Designing a minibinder against a uracil-DNA glycosylase-like protein

Our target was a uracil-DNA glycosylase-like domain-containing protein from Burkholderiales. The site we will look at was a surface of helices and adjoining loops, mostly in the latter half of the chain.

Here is the target sequence: MPAFYHRHCKDCPYNSGAHLPKEDRQIRNAPLSMEDNGAAVLLIFQAPGVEEWRQGRPVISRKPHSAGSRMAAAFKLAGQCRKHYNITNTVQCFPGKRAQQGNAQPRDNAPSAKARCHCSNWLLEDIQSFNFERIVVFGAAARKTIVGLGLHNDARFCFVRHPTAGISIECLAEAIRLR

The binder, a 67-residue miniprotein with two helices, began as this sequence: DDDDESDEDERRRFRKMEKSALEHLATKIAELRRRLAEGGGPDAERDRERLARVEAMYASTLARLNQ

Backbone model:
Amino acid sequence: MPAFYHRHCKDCPYNSGAHLPKEDRQIRNAPLSMEDNGAAVLLIFQAPGVEEWRQGRPVISRKPHSAGSRMAAAFKLAGQCRKHYNITNTVQCFPGKRAQQGNAQPRDNAPSAKARCHCSNWLLEDIQSFNFERIVVFGAAARKTIVGLGLHNDARFCFVRHPTAGISIECLAEAIRLR
Amino acid sequence: DDDDESDEDERRRFRKMEKSALEHLATKIAELRRRLAEGGGPDAERDRERLARVEAMYASTLARLNQ
């Protein structure tokens, strides 16, 4: 069964896709677990977008200016590839899209505070799954989750702006650079 | 309350959920201890290391809850 039928998912607002329109519920019926490459560095993002939801992989969108495309550039600039990292999200389900505003493309919703709280049990499992040397946290919603869990004073945690929040590729690359 | 930006409200929300986090961690601890008691198998060293990490996380979460 998908993880969101677990007792910890029972009261989560994203359980069974109840928050999504029908077409988005039909794309995928399982949460996105951590992409586990056996790496010593963990990257934590906020939530899957629609492309991540469709493909079942975190941070994979190739749309221009997306978090996925910007991280791909950052990996390349850092001299690394995504296989050098474990990659997860603070929530494992797609939060949905914002309502269309004018001619602008609708943007993915940030994960709700309730979803972050309920899904944090799975985030804790990811964090303890390996002896990570460094954990890089991207974006305000992810930072708030780590602060809420009381983990923000652990020296392994580094906090970085979300890849789409006006941060340069150079800064992203420096945040993830291995030795 | 989903879009509230107050860090104080966020911390209060998560403190209410810390009992759930302790339950989740306790379940994982019991699972790892059971596996190791059954001889551990080929992953025994990894499981012992994971158990130590989960126990440490449990202890720190419990300490925060008791403040």
């Amino acid at each position: 069964m998908p993880a969101f039928y677990h007792r910890h998912c029972k009261d989560c607002p994203y359980n069974s896709g109840a928050h999504l329109p029908k077409e988005d519920r039909q794309i995928r019926n399982a949460p996105l677990s951590m992409e586990d490459n056996g790496a010593a560095v963990l990257l934590i993002f906020q939530a899957p977008g629609v492309e991540e939801w469709r493909q079942g992989r975190p941070v994979i969108s190739r749309k221009p200016h997306s978090a996925g495309s910007r991280m791909a550039a950052a990996f390349k600039l850092a001299g690394q590839c995504r296989k050098h990292y474990n990659i997860t999200n603070t929530v494992q389900c797609f939060p949905g899209k914002r309502a269309q505003q004018g001619n602008a493309q609708p943007r993915d919703n940030a994960p709700s505070a309730k979803a972050r709280c309920h899904c944090s049990n799975w985030l804790l499992e990811d964090i303890q799954s390996f002896n990570f040397e460094r954990i890089v946290v991207f974006g305000a919603a992810a930072r708030k989750t780590i602060v809420g869990l009381g983990l923000h004073n652990d020296a392994r945690f580094c906090f970085v702006r979300h890849p789409t929040a006006g941060i340069s590729i150079e800064c992203l690359a420096e945040a993830i650079r291995l030795r | 309350d989903d879009d509230d930006e107050s860090d104080e409200d966020e911390r209060r929300r998560f403190r209410k959920m810390e009992k759930s986090a302790l339950e989740h961690l306790a379940t994982k601890i019991a699972e790892l201890r059971r596996r190791l008691a059954e001889g551990g198998g080929p992953d025994a060293e990894r499981d012992r290391e994971r158990l130590a990490r989960v126990e440490a996380m449990y202890a720190s979460t419990l300490a925060r809850l008791n403040q």

Every structure and every effect on binding was computed by prediction, and none was measured. The starting design could not be placed on the target with confidence. Each variant was made from the best design up to that point, which I will call the working design, and was compared with it.

Variant 1. With D2->A installed, the design was predicted to be an equivalent binder. The mutation removed a negative charge from the binder's N-terminal loop, but the binding pose stayed uncertain, so we had no contacts to interpret.

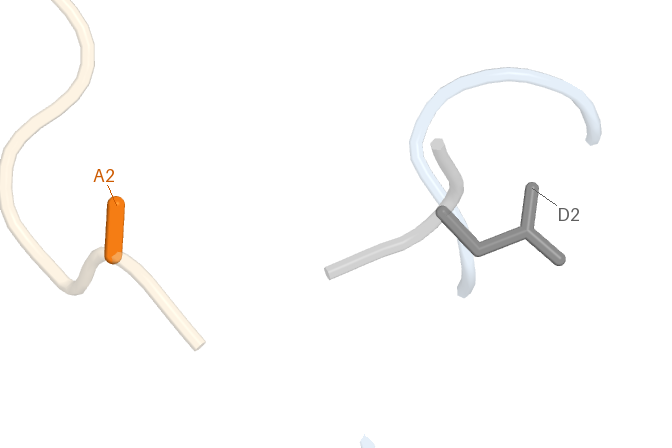
D2->A is shown with the old side chain gray and the new one orange; target residues, blue in these close-ups, are too distant to appear here. Each close-up shows one of several predicted models, with close polar atoms joined by dashes; the discussion ignores those that don't recur across predictions.

Variant 2. Carrying D2->R + H24->D, the binder formed a modelled interaction that roughly matched that of the working design. Reversing a charge in the loop and adding an acid to the first helix left it still without a reliable position.

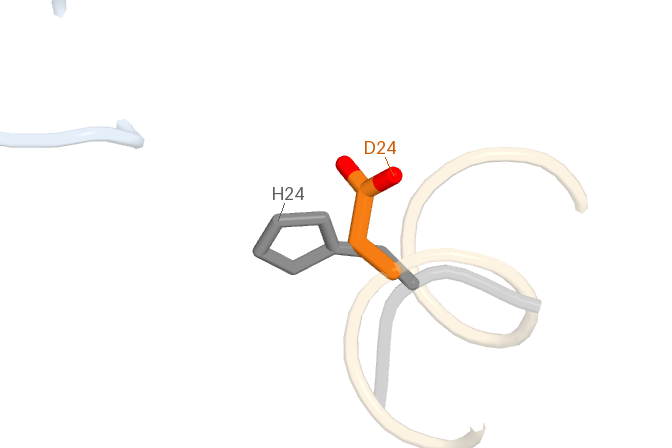
H24->D is shown with the old binder laid onto the new pose and no target residue nearby.

Variant 3. In the model, R64->G appeared to leave the binder no better or worse at binding the target. The second helix lost a long, charged side chain, but the binder had no settled pose before or after.

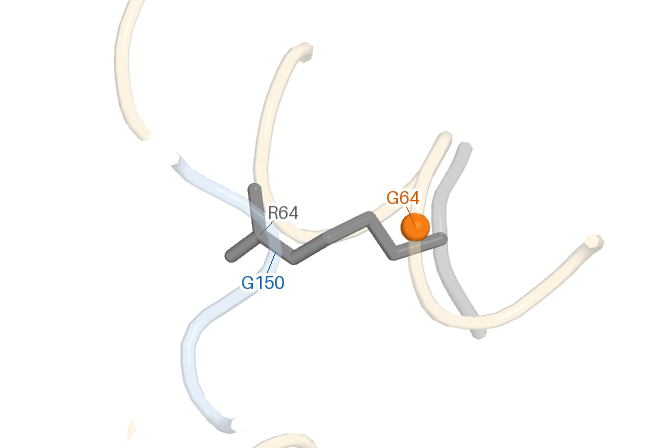
R64->G is shown near target G150, with the old binder laid onto the new pose.

Variant 4. For the R53->F variant, the interface was predicted to bind worse. An aromatic ring replaced a positive charge on the second helix. Neither pose was trustworthy, so contacts could not explain the decline, and the starting sequence remained the working design.

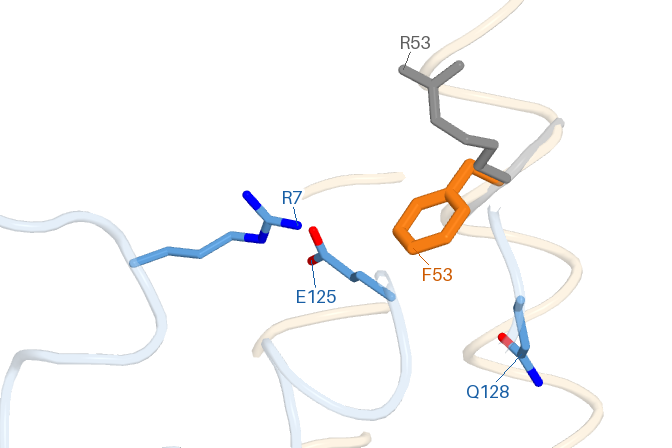
R53->F is shown with target R7, E125 and Q128, the old binder overlaid on the new pose.

Variant 5. With H24->F installed, the design was predicted to be a far superior binder. We now had a defined pose, in which F24 on the first helix rested against target H8, N121 and E125. A flat ring can lie against even polar side chains, and that packing plausibly helped. Histidine has a ring too, however, so the contacts did not explain the size of the gain. This became the working design.

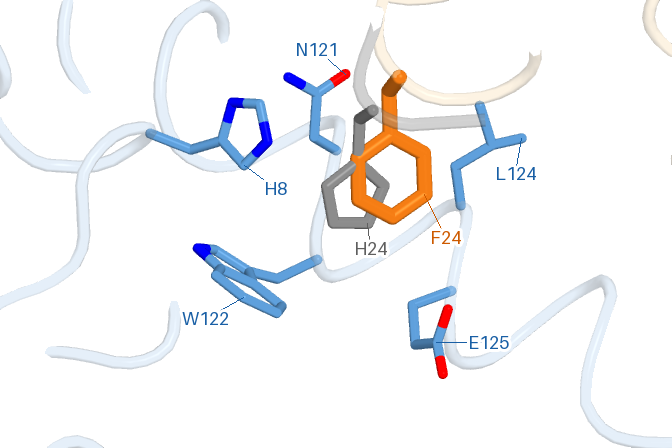
H24->F is shown among target H8, N121, W122, L124 and E125.

Variant 6. Carrying E18->R + F24->Y, the binder formed a computed interaction far stronger than that of the working design. Binder E18 had only grazed target G148, whereas R18 lay against G148 and L149 and hydrogen-bonded to the backbone of V147 and G148. Arginine can donate hydrogen bonds to backbone carbonyls, which a charged glutamate cannot. Binder Y24 kept the ring contacts, reached target L124 and added a hydrogen bond to E125.

Elsewhere, binder R50 traded its salt bridge with target E125 for contacts with Q128 and S129, binder M57 met target I127, and binder R64 lost a hydrogen bond to target L149. This comparison alone could not divide the credit, and both mutations were carried forward.

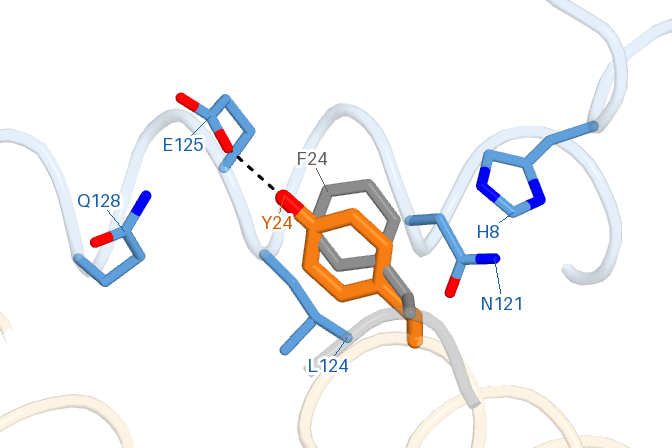
F24->Y is shown among target H8, N121, L124, E125 and Q128.

Variant 7. In the model, T61->V appeared to leave the binder better at binding the target. On the second helix, T61 had hydrogen-bonded to the backbone of target L149, while valine only brushed L149 and L151. Perhaps a nonpolar side chain suited those leucines, or let the helices settle differently. Binder F14 gained contact with target K144, and binder M17 with target S120. Binder R64 took over from R18 in bonding to the target's V147 backbone, while F14 and R18 gave up some packing. The working design now included V61.

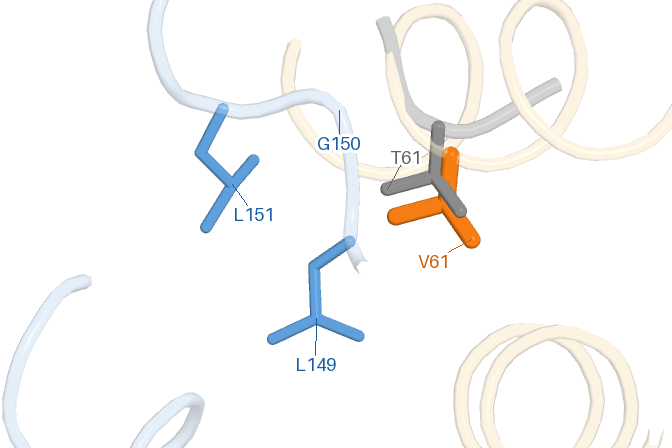
T61->V is shown beside target L149, G150 and L151.

Variant 8. For the A63->R variant, the interface was predicted to bind no differently. This position on the second helix made no consistent contact with the target as either residue, which probably explains why the added bulk and charge mattered little.

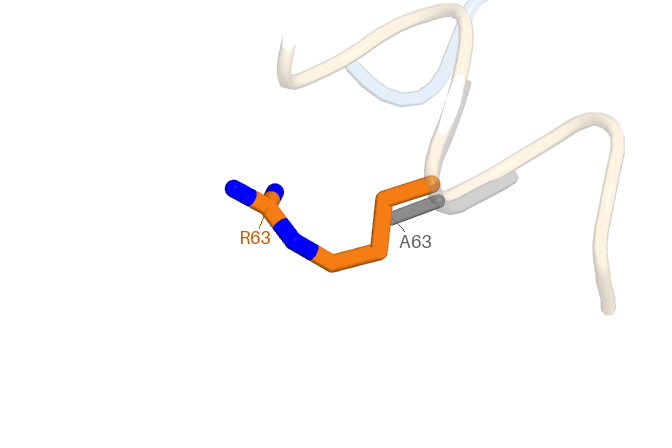
A63->R is shown with no target residue close enough to draw.

Variant 9. With Y24->F + R64->A installed, the design was predicted to be an inferior binder. Binder F24 still touched target L124 and E125, but lost the hydrogen bond and the contacts with H8 and N121. Binder R64 had bonded to the target's V147 backbone and lain along L149 and G150, whereas alanine scarcely reached G150. Other contacts shifted too, including a return of binder R18 to target V147. Either mutation might have been responsible, and neither was kept.

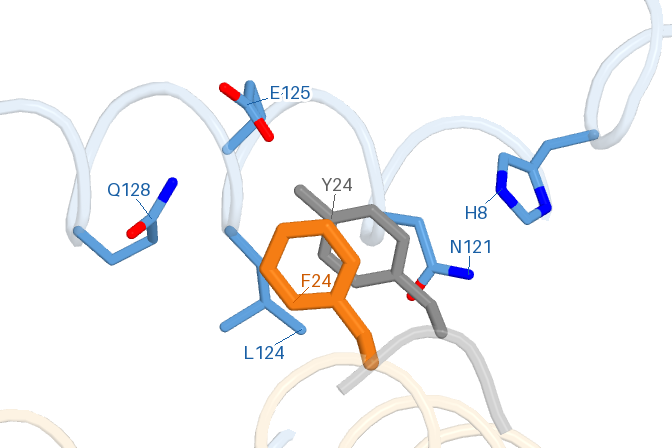
Y24->F is shown among target H8, N121, L124, E125 and Q128.

Variant 10. Carrying E10->D, the binder formed a predicted interaction on a par with that of the working design. On the first helix, E10 had made a salt bridge with target K144, while the shorter aspartate only skimmed target A113. The bridge seemed dispensable, although a new hydrogen bond from binder S20 to target H8 may have compensated.

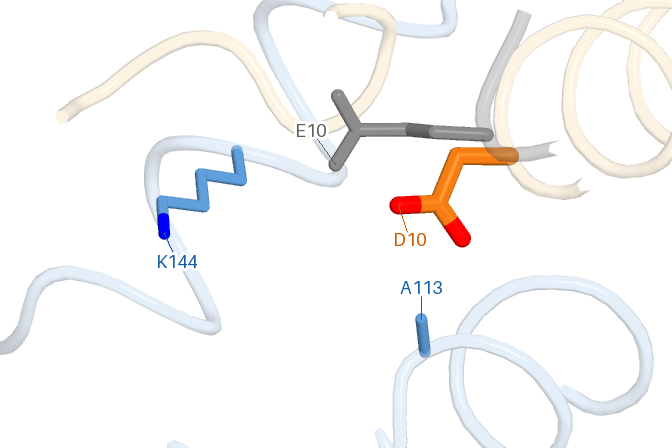
E10->D is shown with target A113 and K144.

Variant 11. In the model, R50->H + S60->A appeared to leave binding about where it was. On the second helix, histidine preserved the arginine's hydrogen bonding to target Q128 and added a bond to its backbone. Binder position 60 stayed small and only lightly touched target L149, G150 and L151. Both replacements apparently filled much the same roles as the originals.

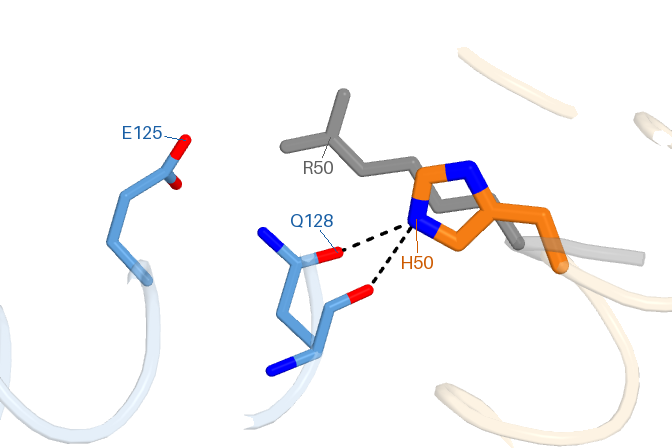
R50->H is shown with target E125 and Q128.

Variant 12. For the Y24->F variant, the computed interface bound about equally well. The ring lost target L124 and the hydrogen bond to E125, but stayed against H8, N121 and E125. So the hydroxyl seemed to add little. That points to R64->A as the likelier cause of the loss in variant 9 and, less directly, to E18->R as the main source of the gain in variant 6.

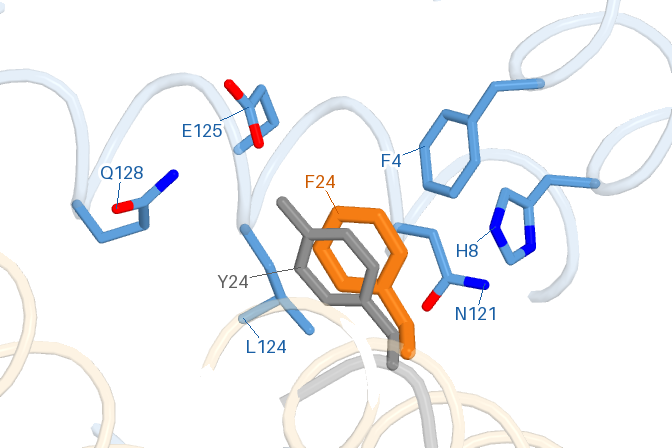
Y24->F is shown among target F4, H8, N121, L124, E125 and Q128.

Variant 13. With D2->E installed, the design was expected to be an equivalent binder. In the binder's loop, D2 had touched target S112 and A113 and bonded to the A113 backbone. The longer glutamate stayed against A113 and formed a salt bridge with target R116, apparently an even trade.

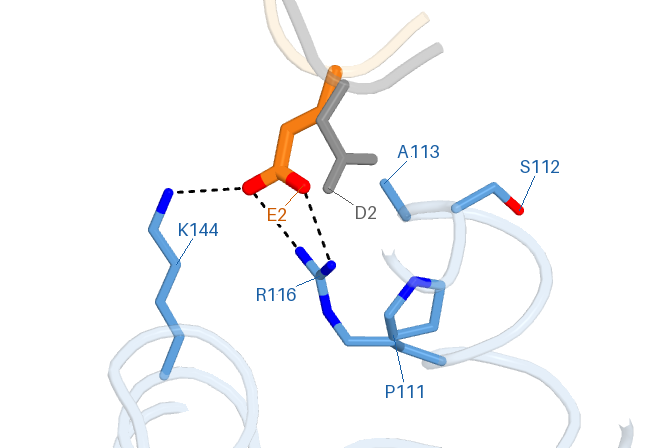
D2->E is shown with target P111, S112, A113, R116 and K144.

Variant 14. Carrying R18->Y + S60->M, the binder formed a modelled interaction far weaker than that of the working design. Binder Y18 kept a hydrogen bond to the target's G148 backbone and added packing against G148 and L149, while binder M60 reached target L151. Those local contacts did not explain the drop. Elsewhere, binder Y24 lost its packing with target E125, and binder R64 with target L149, so the new side chains may have disturbed the wider fit. We cannot assign that to either mutation alone.

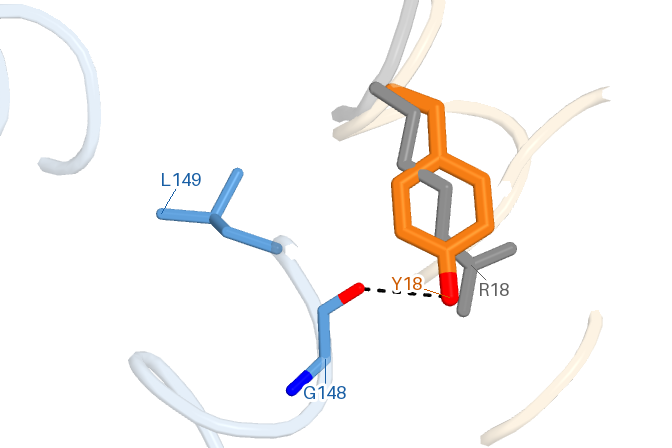
R18->Y is shown beside target G148 and L149.

Variant 15. In the model, D1->N appeared to make the binder neither better nor worse. Its first residue went from having no stable contact to brushing target A110 and S112, probably too marginal a position for the lost charge to matter.

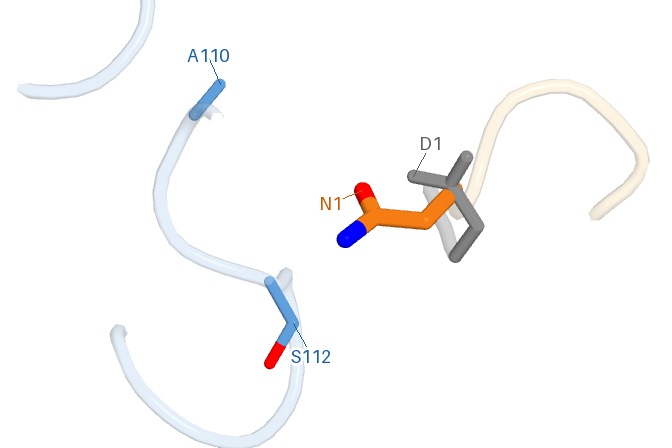
D1->N is shown near target A110 and S112.

Variant 16. For the E5->A variant, predicted binding was essentially unchanged. In the binder's loop, E5 had only just reached target A113, and alanine made no lasting contact. There was presumably little here to lose.

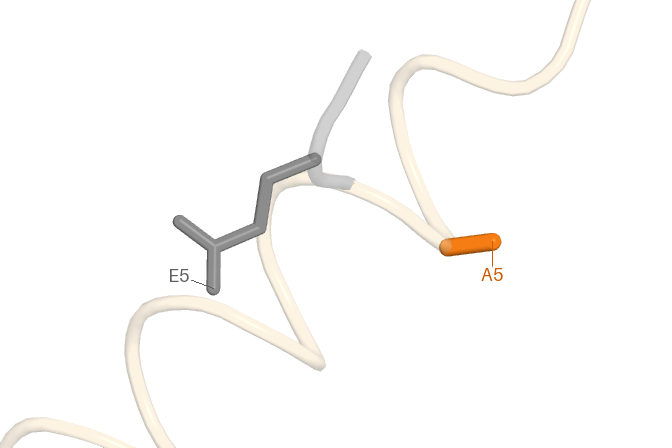
E5->A is shown with the old binder laid onto the new pose and no target residue in range.

Variant 17. With E5->P installed, the design was predicted to be a comparable binder. Proline also gave up the faint contact with target A113, and the loop seemed to tolerate its more restricted backbone.

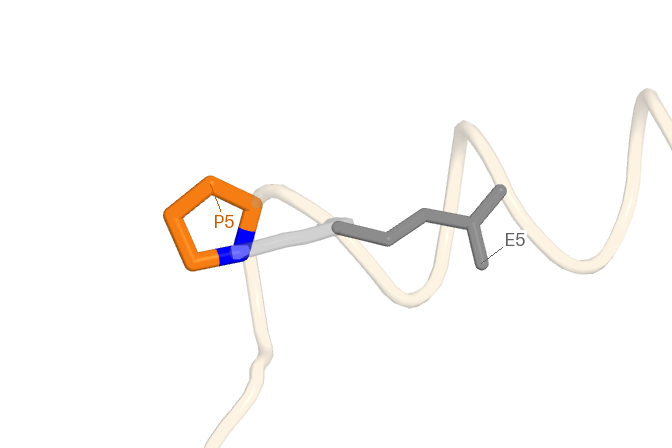
E5->P is shown with the old binder overlaid on the new pose and no target residue nearby.

Variant 18. Carrying Y24->H, the binder formed a computed interaction that about matched that of the working design. Histidine lost target L124, but lay against H8, N121 and E125 and hydrogen-bonded to H8 and E125. Notice that this restored the starting residue, whose replacement had mattered so much in variant 5. With binder R18 and V61 present, the interface may have depended less on which ring sat here.

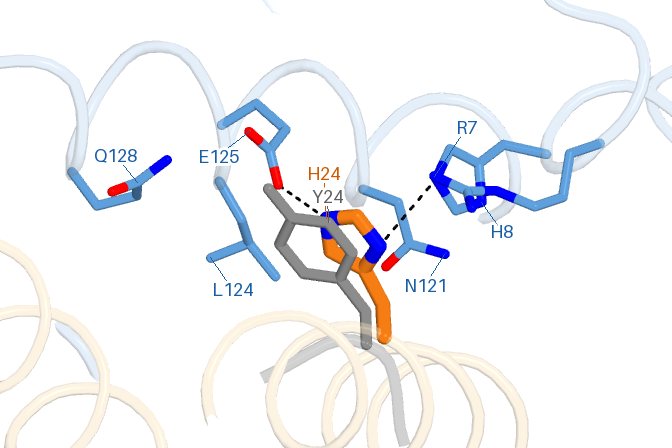
Y24->H is shown among target R7, H8, N121, L124, E125 and Q128.

The best design overall was therefore variant 7, which carried E18->R + H24->Y + T61->V relative to the start. It was predicted to bind far better than the starting design, with a confidently modelled interface.

Here is its sequence: DDDDESDEDERRRFRKMRKSALEYLATKIAELRRRLAEGGGPDAERDRERLARVEAMYASVLARLNQ

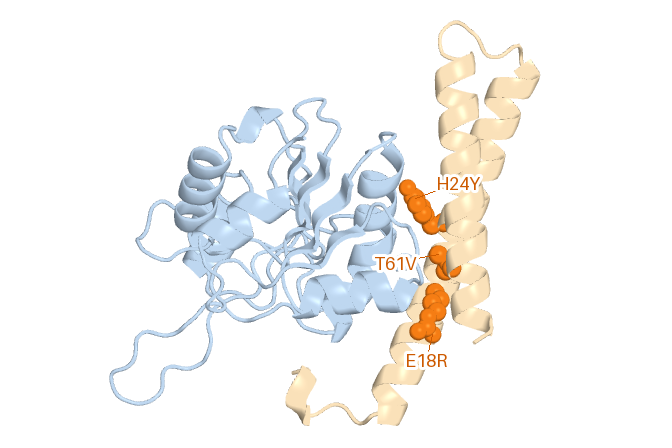
The final complex is shown with the target pale blue, the binder pale orange and the side chains that differ from the start as orange spheres.

So what did this target want from a binder? The predictions favored a ring at binder position 24, against target H8, N121 and E125. Phenylalanine first established the pose, but in the improved design tyrosine, phenylalanine and histidine served about equally. They also appeared to favor arginines at binder positions 18 and 64, long hydrogen-bond donors reaching the target backbone at G148 and V147, though that inference rested on paired mutations. At binder position 61, beside target L149 and L151, they preferred valine to threonine.

Around these positions, the binder's nonpolar F14, M17, L25 and M57 covered target C117, L124, I127 and L149, although none was varied. Binder position 50 accepted arginine or histidine as a hydrogen-bonding partner for target Q128. The mutations tried in the binder's N-terminal loop and at positions 10 and 63 made little difference.

The predictions argued against trimming binder R64 to alanine once the pose had formed, against combining tyrosine at 18 with methionine at 60 and, at least in the starting design, against phenylalanine at 53. An extra local contact was no guarantee of better predicted binding, so each mutation had to be judged across the whole interface.